Side-chain swaps in a nanobody directed at a Streptomyces TOBE domain-containing protein

The starting design was a 119-residue nanobody (VHH), modelled against a TOBE domain-containing protein from Streptomyces, of which the sequence below may represent a single domain.

Target: MDPWLASFVGDAVFVPGTADKDVATTALGRIPLAAAPAGRREGLVFLRPEQLRLAEPDGADAEGVVTDVRFFGHDALVTVAVAGLDEPVDIRTAAPLRVEPGRRVGVRLTGEATLHPGTA

Starting nanobody: QVQLVESGGGLVQAGGSLRLSCTASGRTSSIFSMAWFRQAPGKEREFLATVIWSTGNTYYMDSVKGRFTISRDKGKNTVYLQMDSLKPEDTAVYYCTANLRDDYYTTYWGQGTQVTVSS

In silico complex, binder last:
């Protein structure tokens, strides 16, 4: 993988979460689980990078501050410090981009996630 | 509305340290985050670090990570920037900013404080 393409790909996201039936609650918001956990209510929620979207803060699943923006022509990788998380998350978005470091943004989740045993 | 007043700038030798302060007044109960930027002569403004107000979580740009520390005192509505191991290229006007929970599109800026690092 060439360096440009490798630097464009965001990391998988594991965040602490608590399940109630088939929905997990995390600092990134609530998200449906692909399968209800058998007997387990707490764990690490796995999210693919494409499940995170930038949004306006109003009505977003979570809020944060942009800490970095890396441009790759028509796309960008936006790093967001989210309230309630120790590590920032990376979100891919299309250009043109209207965010910049220091700006407050919202984060929305899409799709379903999986809950895994363990601690971060 | 929030008003921000920076202080602590000045002249310092390379390798030295300086602590900036920024005190907020007005709608301080609505603060979501505070941050520091700088602008060197002829350069664009550069985001340096931010703190999430409720949790105290901090985030830094690589250019200052390990040398600068952002912190806050909620009781005093004040954010700090401790700058260690200063280099001549850190010479700039340093700005404090704030984002509010109820004002989604406005970032509030202080007047700036000059930091000059001599070799």
């Amino acid at each position: 993988m060439d360096p440009w393409l490798a630097s464009f790909v965001g990391d998988a996201v594991f965040v602490p979460g608590t399940a109630d039936k088939d929905v997990a609650t995390t600092a990134l918001g609530r998200i449906p689980l692909a399968a209800a956990p058998a007997g387990r209510r707490e764990g690490l929620v796995f999210l693919r990078p494409e499940q995170l979207r930038l949004a306006e803060p109003d009505g977003a699943d979570a809020e944060g501050v942009v800490t970095d923006v890396r441009f790759f022509g028509h796309d960008a990788l936006v790093t967001v410090a989210v309230a309630g998380l120790d590590e920032p998350v990376d979100i891919r978005t299309a250009a043109p981009l209207r965010v910049e470091p220091g700006r407050r943004v919202g984060v929305r989740l899409t799709g379903e996630a999986t809950l895994h045993p363990g601690t971060a | 509305q929030v008003q921000l007043v920076e202080s602590g700038g000045g002249l310092v030798q390379a390798g030295g340290s300086l602590r900036l302060s920024c005190t907020a007044s007005g709608r301080t109960s609505s603060i979501f985050s505070m941050a520091w930027f700088r602008q060197a002569p002829g350069k664009e403004r550069e985001f340096l670090a931010t703190v999430i107000w409720s949790t105290g979580n901090t985030y830094y740009m690589d250019s200052v990570k390990g040398r600068f520390t952002i912190s806050r005192d909620k009781g005093k509505n004040t954010v700090y920037l401790q700058m260690d191991s200063l280099k001549p290229e850190d010479t700039a006007v340093y700005y404090c900013t704030a984002n509010l929970r109820d004002d989604y599109y406005t970032t509030y800026w202080g007047q700036g404080t000059q930091v000059t690092v001599s070799s």

Residues are numbered sequentially along each chain, not by an antibody scheme. All structures and binding outcomes here are computational estimates, and none was measured.

At the start, the nanobody's F32, in CDR1, lay across target E63, G64, V65, A83 and R104. From CDR2, T50 and I52 touched target V65 and A83 respectively, N57 hydrogen-bonded to target D86, and Y59 rested against target T67, A81 and P88. Framework residues F37 and F47 covered target G102. CDR3 ran beside target R104, forming hydrogen bonds through its backbone, while its Y104 and Y105 reached the target's E56–D58 loop. Each mutant was built from, and compared with, the best design up to that point, called the current lead.

1. T55V, in CDR2, was predicted to bind better and became the current lead. The threonine had only grazed target G84, whereas valine settled against target A83. Replacing a hydroxyl with a methyl group plausibly suited this small nonpolar patch. Nearby, binder N57 gained hydrogen bonds to the backbone of target V82 and L85, although binder F32 lost touch with target A83.

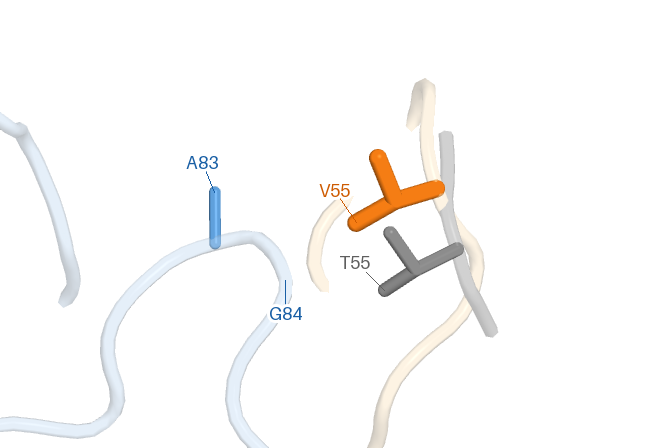
T55V near target A83 and G84, with the old side chain in gray, the new one in orange and target residues in blue. Dashes in these pictures mark polar contacts in a single prediction; only those that persist from model to model count as bonds in the text.

2. V55Y+R101T raised computed binding again, and both swaps were carried forward. Tyrosine extended the binder's contact from target A83 to G84. In CDR3, threonine kept the backbone hydrogen bond to target R104, giving up the arginine's salt bridge with target E63 but also removing a positive charge from beside R104. Broader packing or reduced repulsion could have helped, and the two could not be separated.

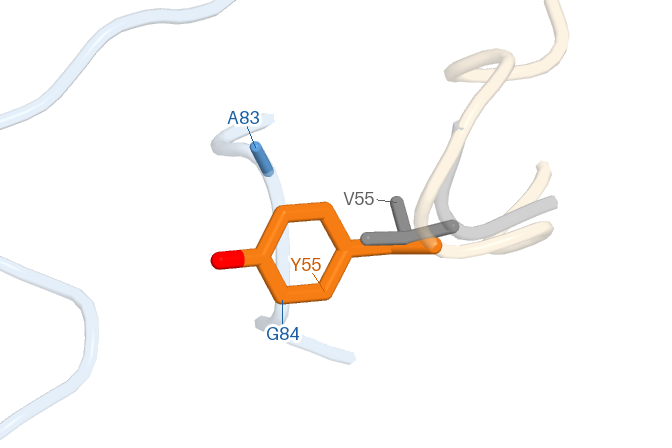
V55Y beside target A83 and G84.

3. Y55S+Y104L was predicted to be severely damaging and was dropped. Serine scarcely reached target A83 and G84, and the leucine in CDR3 stayed against target P57 and D58 but lost R104. Binder N57 also lost its hydrogen bond to target V82. Both swaps removed an aromatic surface, so either might have been responsible.

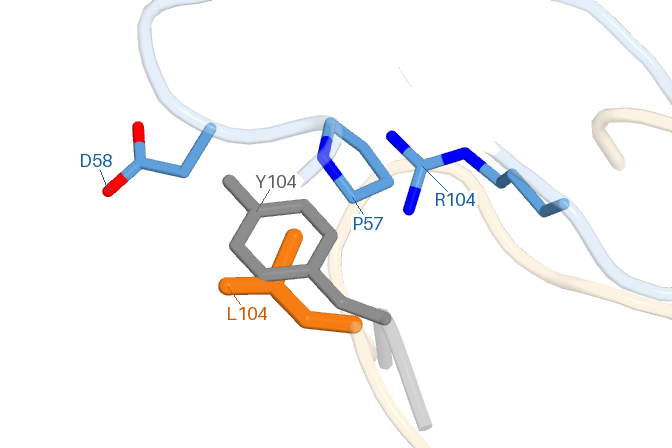
Y104L with target P57, D58 and R104.

4. With F32M, computed binding fell sharply. The phenylalanine had spanned target E63, G64, V65 and R104, but the mutant could not be placed reliably on the target. Methionine is hydrophobic too, which hinted that the flat, rigid shape of the ring mattered.

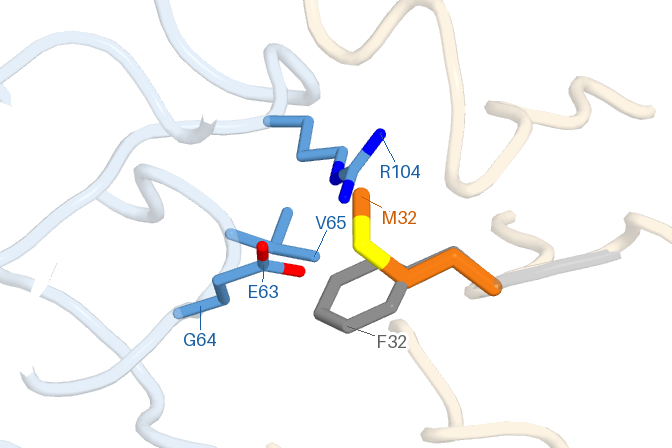
F32M laid onto the earlier design's pose, with target E63, G64, V65 and R104.

5. Y59F was predicted to be tolerated, leaving binding about the same and the current lead in place. Without its hydroxyl, the ring still met target A81 and P88 and exchanged T67 for D86 and E87. The hydroxyl therefore appeared dispensable.

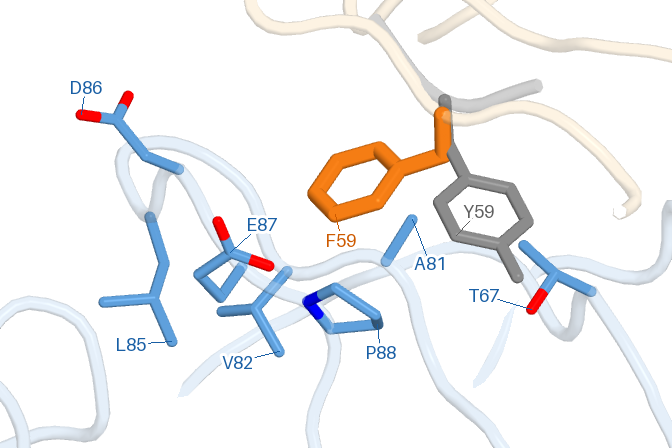
Y59F among target T67, A81, V82 and L85–P88.

6. N57S was predicted to bind worse. The asparagine had hydrogen-bonded to the backbone of target V82, G84 and L85, whereas serine held no lasting contact. An amide can both donate and accept hydrogen bonds along an exposed loop, and the shorter hydroxyl side chain probably could not reach the same partners.

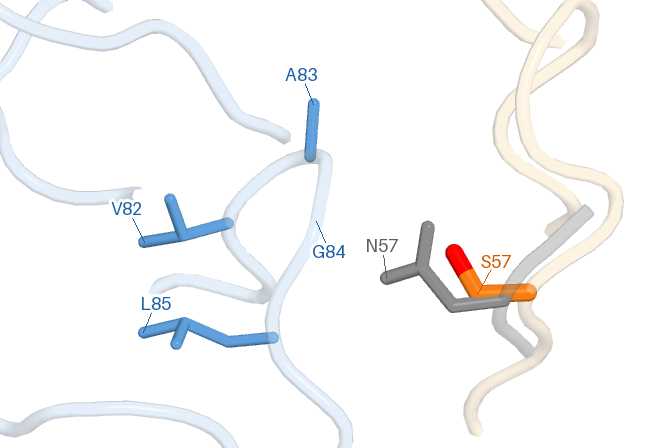
N57S beside target V82, A83, G84 and L85.

7. F32H lowered computed binding greatly. Histidine retained target R104 but lost E63, G64 and V65, and binder N57 lost its bond to target G84. A smaller, more polar ring seemed unable to cover the surface that phenylalanine had occupied.

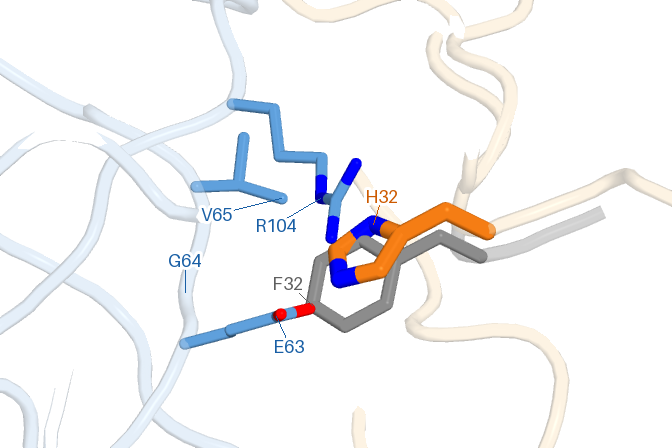
F32H with target E63, G64, V65 and R104.

8. F32Y was predicted to bind far worse. Tyrosine stayed against target E63, V65 and R104 and added hydrogen bonds to the backbone of E63 and G64, while binder N57 lost its bond to target G84. These contacts did not readily explain so large a drop. The hydroxyl may have been costly to bury, or may have crowded a close fit.

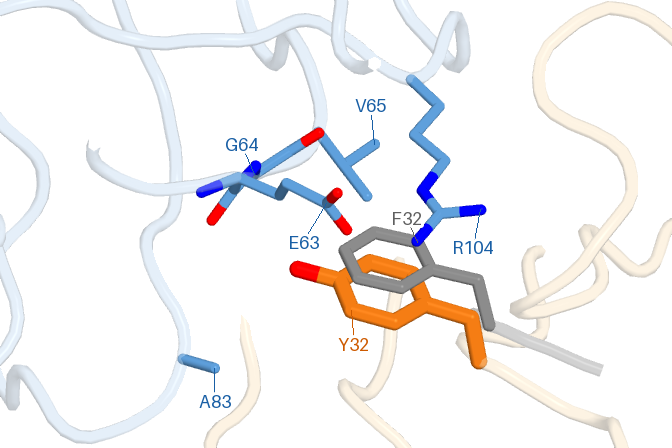
F32Y with target E63, G64, V65, A83 and R104.

9. For S33V+N57Y, computed binding went down steeply, and no dependable pose emerged. Binder S33, in CDR1, had only brushed target V65, while N57 had held the backbone of the target's V82–L85 segment. A bulky ring would be unlikely to reproduce the amide's bonds, although the valine could also have contributed.

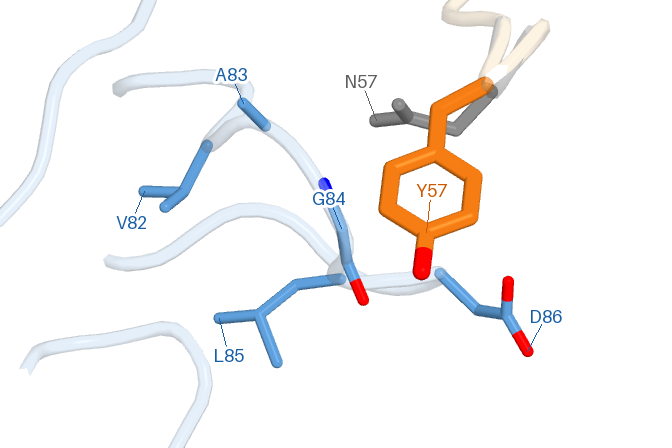
N57Y laid onto the earlier design's pose, with target V82–D86.

10. N57G was predicted to be damaging. With no side chain, the position lost its hydrogen bonds to target V82, G84 and L85. Its neighbors rearranged, with binder I52 reaching target A81 and V82 and binder Y59 bonding to the V82 backbone, but this apparently did not compensate. As with serine, the missing amide was the likely cause.

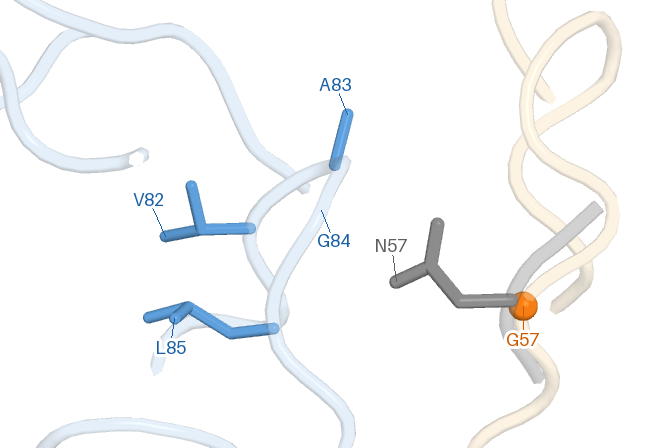
N57G beside target V82, A83, G84 and L85.

11. Y59R was predicted to bind much worse. The tyrosine had rested against target T67, A81 and P88, and with arginine the complex could not be modelled with confidence. Although acidic target residues D86 and E87 lay nearby, a flexible, charged side chain seemed a poor substitute for a ring on this largely nonpolar patch.

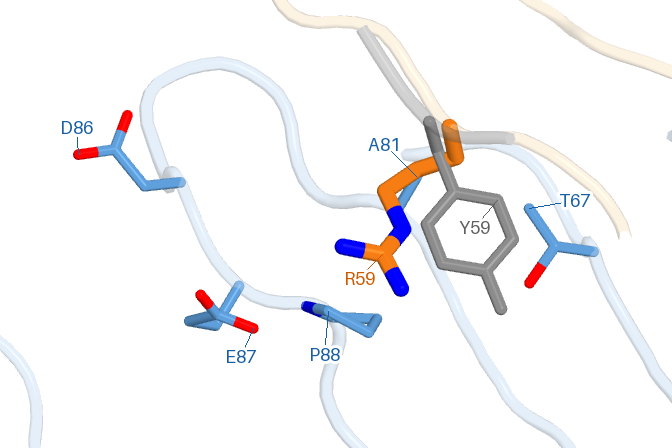
Y59R with target T67, A81, D86, E87 and P88.

12. I52F, in CDR2, was predicted to be advantageous and became the current lead. Isoleucine had touched target V65 and A83, and phenylalanine kept these while adding G64, A81 and V82. Binder F32 and T50 gave up their contacts with target V65, and binder F37 gained target P101. Small residues such as glycine and alanine leave room at a surface, and the larger ring probably filled it more completely.

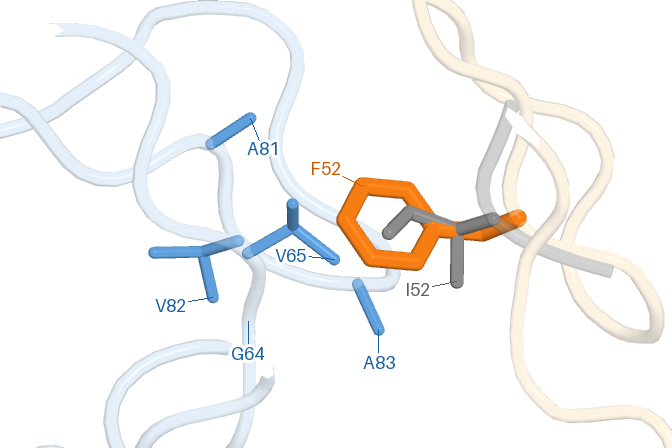
I52F against target G64, V65, A81, V82 and A83.

13. F52V sent computed binding far down. Valine reached only target A83. Binder F32 and T50 regained target V65, but this seemingly could not make up for the ring, suggesting that the position needed size as well as hydrophobicity.

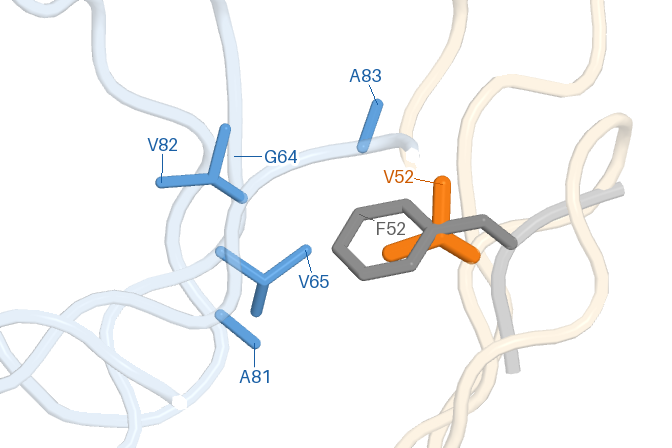
F52V with target G64, V65, A81, V82 and A83.

14. F32L was predicted to be highly damaging. Leucine kept target E63 and R104 but lost G64 and A83. As with methionine, a nonpolar side chain was not enough, perhaps because a flat ring can lie closer to the exposed backbone at glycine.

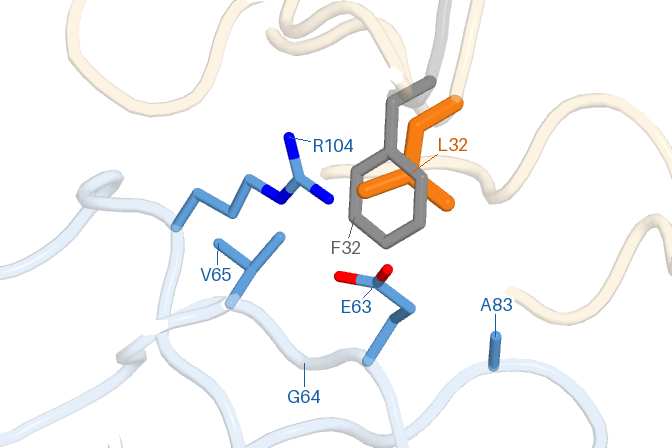
F32L with target E63, G64, V65, A83 and R104.

15. With F52Q, predicted binding was far worse, and the nanobody's position became uncertain. The swap replaced the ring covering target G64, V65 and A81–A83 with a flexible polar side chain. This patch probably offered an amide too few hydrogen-bonding partners to offset the loss of water.

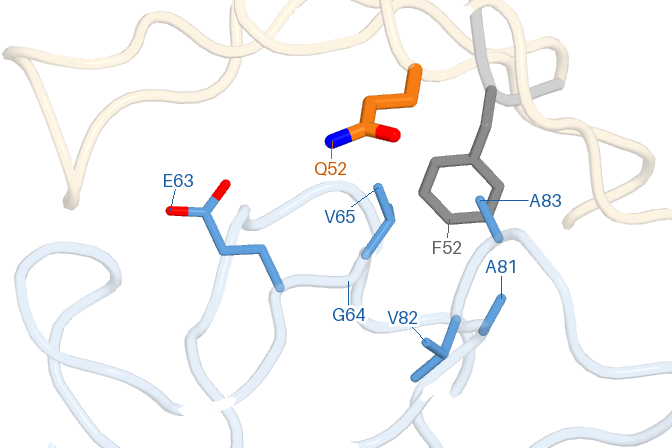
F52Q with target E63, G64, V65, A81, V82 and A83.

16. T101W+Y105D, both in CDR3, caused a large fall in computed binding and left no trustworthy pose. Binder T101 had bonded to target R104 through its backbone, and binder Y105 had lain against and hydrogen-bonded to target E56. Aspartate might have been repelled by that glutamate, or tryptophan might have been too bulky, but neither was tried alone.

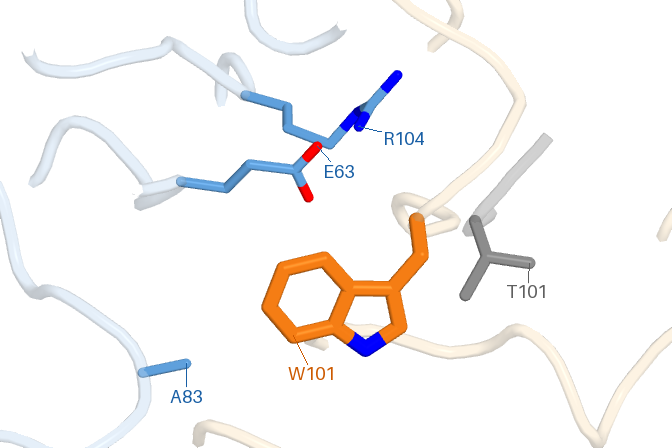
T101W near target E63, A83 and R104.

17. F32Y+L100P was predicted to bind worse. Tyrosine again hydrogen-bonded to the backbone of target E63 and G64 and kept R104, but lost the close packing with E63, G64 and A83. Proline preserved the CDR3 backbone bond to target R104. The decline was consistent with F32Y alone, though milder. Because the current lead had changed in between, the difference could not be credited to proline.

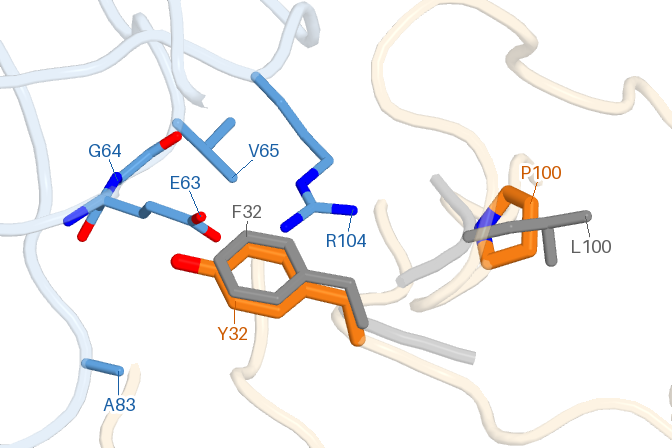
F32Y+L100P with target E63, G64, V65, A83 and R104.

18. Y55R left computed binding essentially unchanged and was not adopted. Arginine lay against target A83 and G84 as tyrosine had, and binder N57 gained a contact with A83. The hydrocarbon portion of arginine could presumably stand in for the ring here.

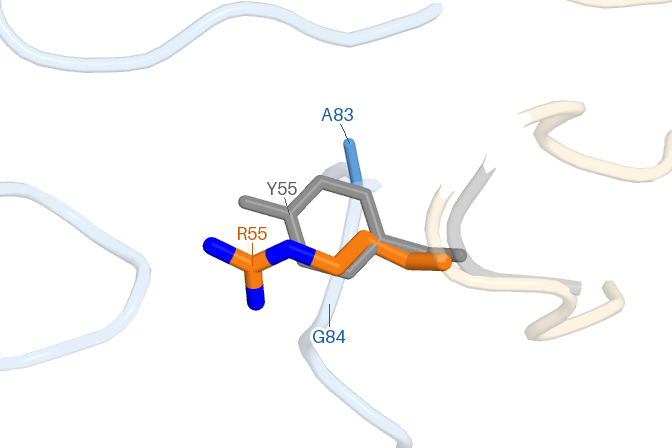
Y55R beside target A83 and G84.

19. Y59K+L100W lowered computed binding and was set aside. Lysine kept target A81, lost T67 and P88, and reached D86 and E87, hydrogen-bonding to the backbone of L85 and D86. Tryptophan retained the backbone bond to target R104, and binder T107 gained contact with target G102. Losing the ring at binder position 59 was a plausible cause, as with Y59R, but the tryptophan's part remained unresolved.

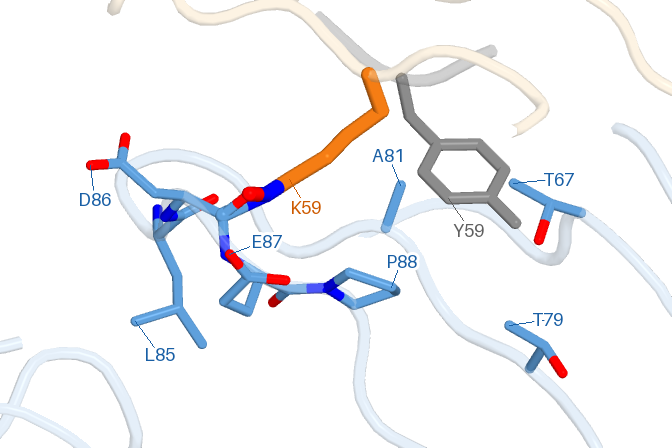
Y59K among target T67, T79, A81 and L85–P88.

The best design overall was mutant 12, which carried I52F+T55Y+R101T relative to the start. It had a confidently modelled interface and was predicted to bind far better than the starting nanobody.

Final nanobody: QVQLVESGGGLVQAGGSLRLSCTASGRTSSIFSMAWFRQAPGKEREFLATVFWSYGNTYYMDSVKGRFTISRDKGKNTVYLQMDSLKPEDTAVYYCTANLTDDYYTTYWGQGTQVTVSS

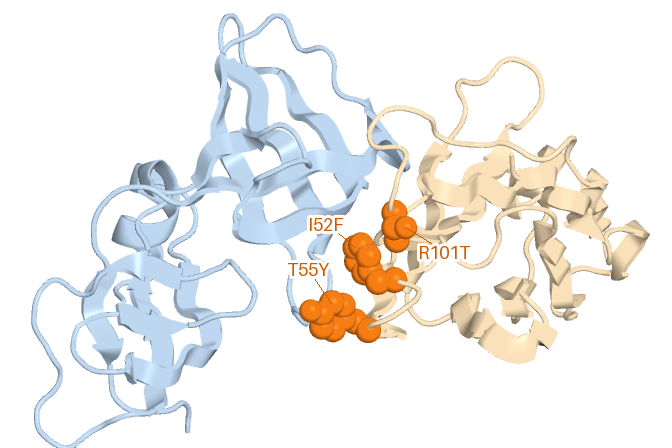
The whole final complex, with the target in pale blue, the nanobody in pale orange and the side chains that differ from the start as orange spheres.

For this target, the predictions favored phenylalanine at binder positions 32 and 52, covering the shallow surface around target E63–V65 and A81–A83. At 32, methionine, leucine, histidine and even tyrosine were disfavored. At 52, smaller or polar side chains did worse. Binder position 57 favored asparagine, whose amide bonded to the backbone of target V82, G84 and L85. Position 59 favored an aromatic ring against target A81 and P88, with or without a hydroxyl, over a positive charge. Position 55 was more permissive, accepting tyrosine or arginine across target A83 and G84.

The rest of the modelled interface came from binder F37 and F47 over target P101 and G102, the backbone of binder residues 100 and 101 beside target R104, and binder Y104 and Y105 at the target's E56–D58 loop. The framework rings were never varied and CDR3 was changed only in paired swaps, so keeping them is the cautious choice. Overall, the predictions favored well-fitted nonpolar rings and an amide facing exposed backbone, and they argued against shrinking these side chains or trading ring packing for additional polar contacts.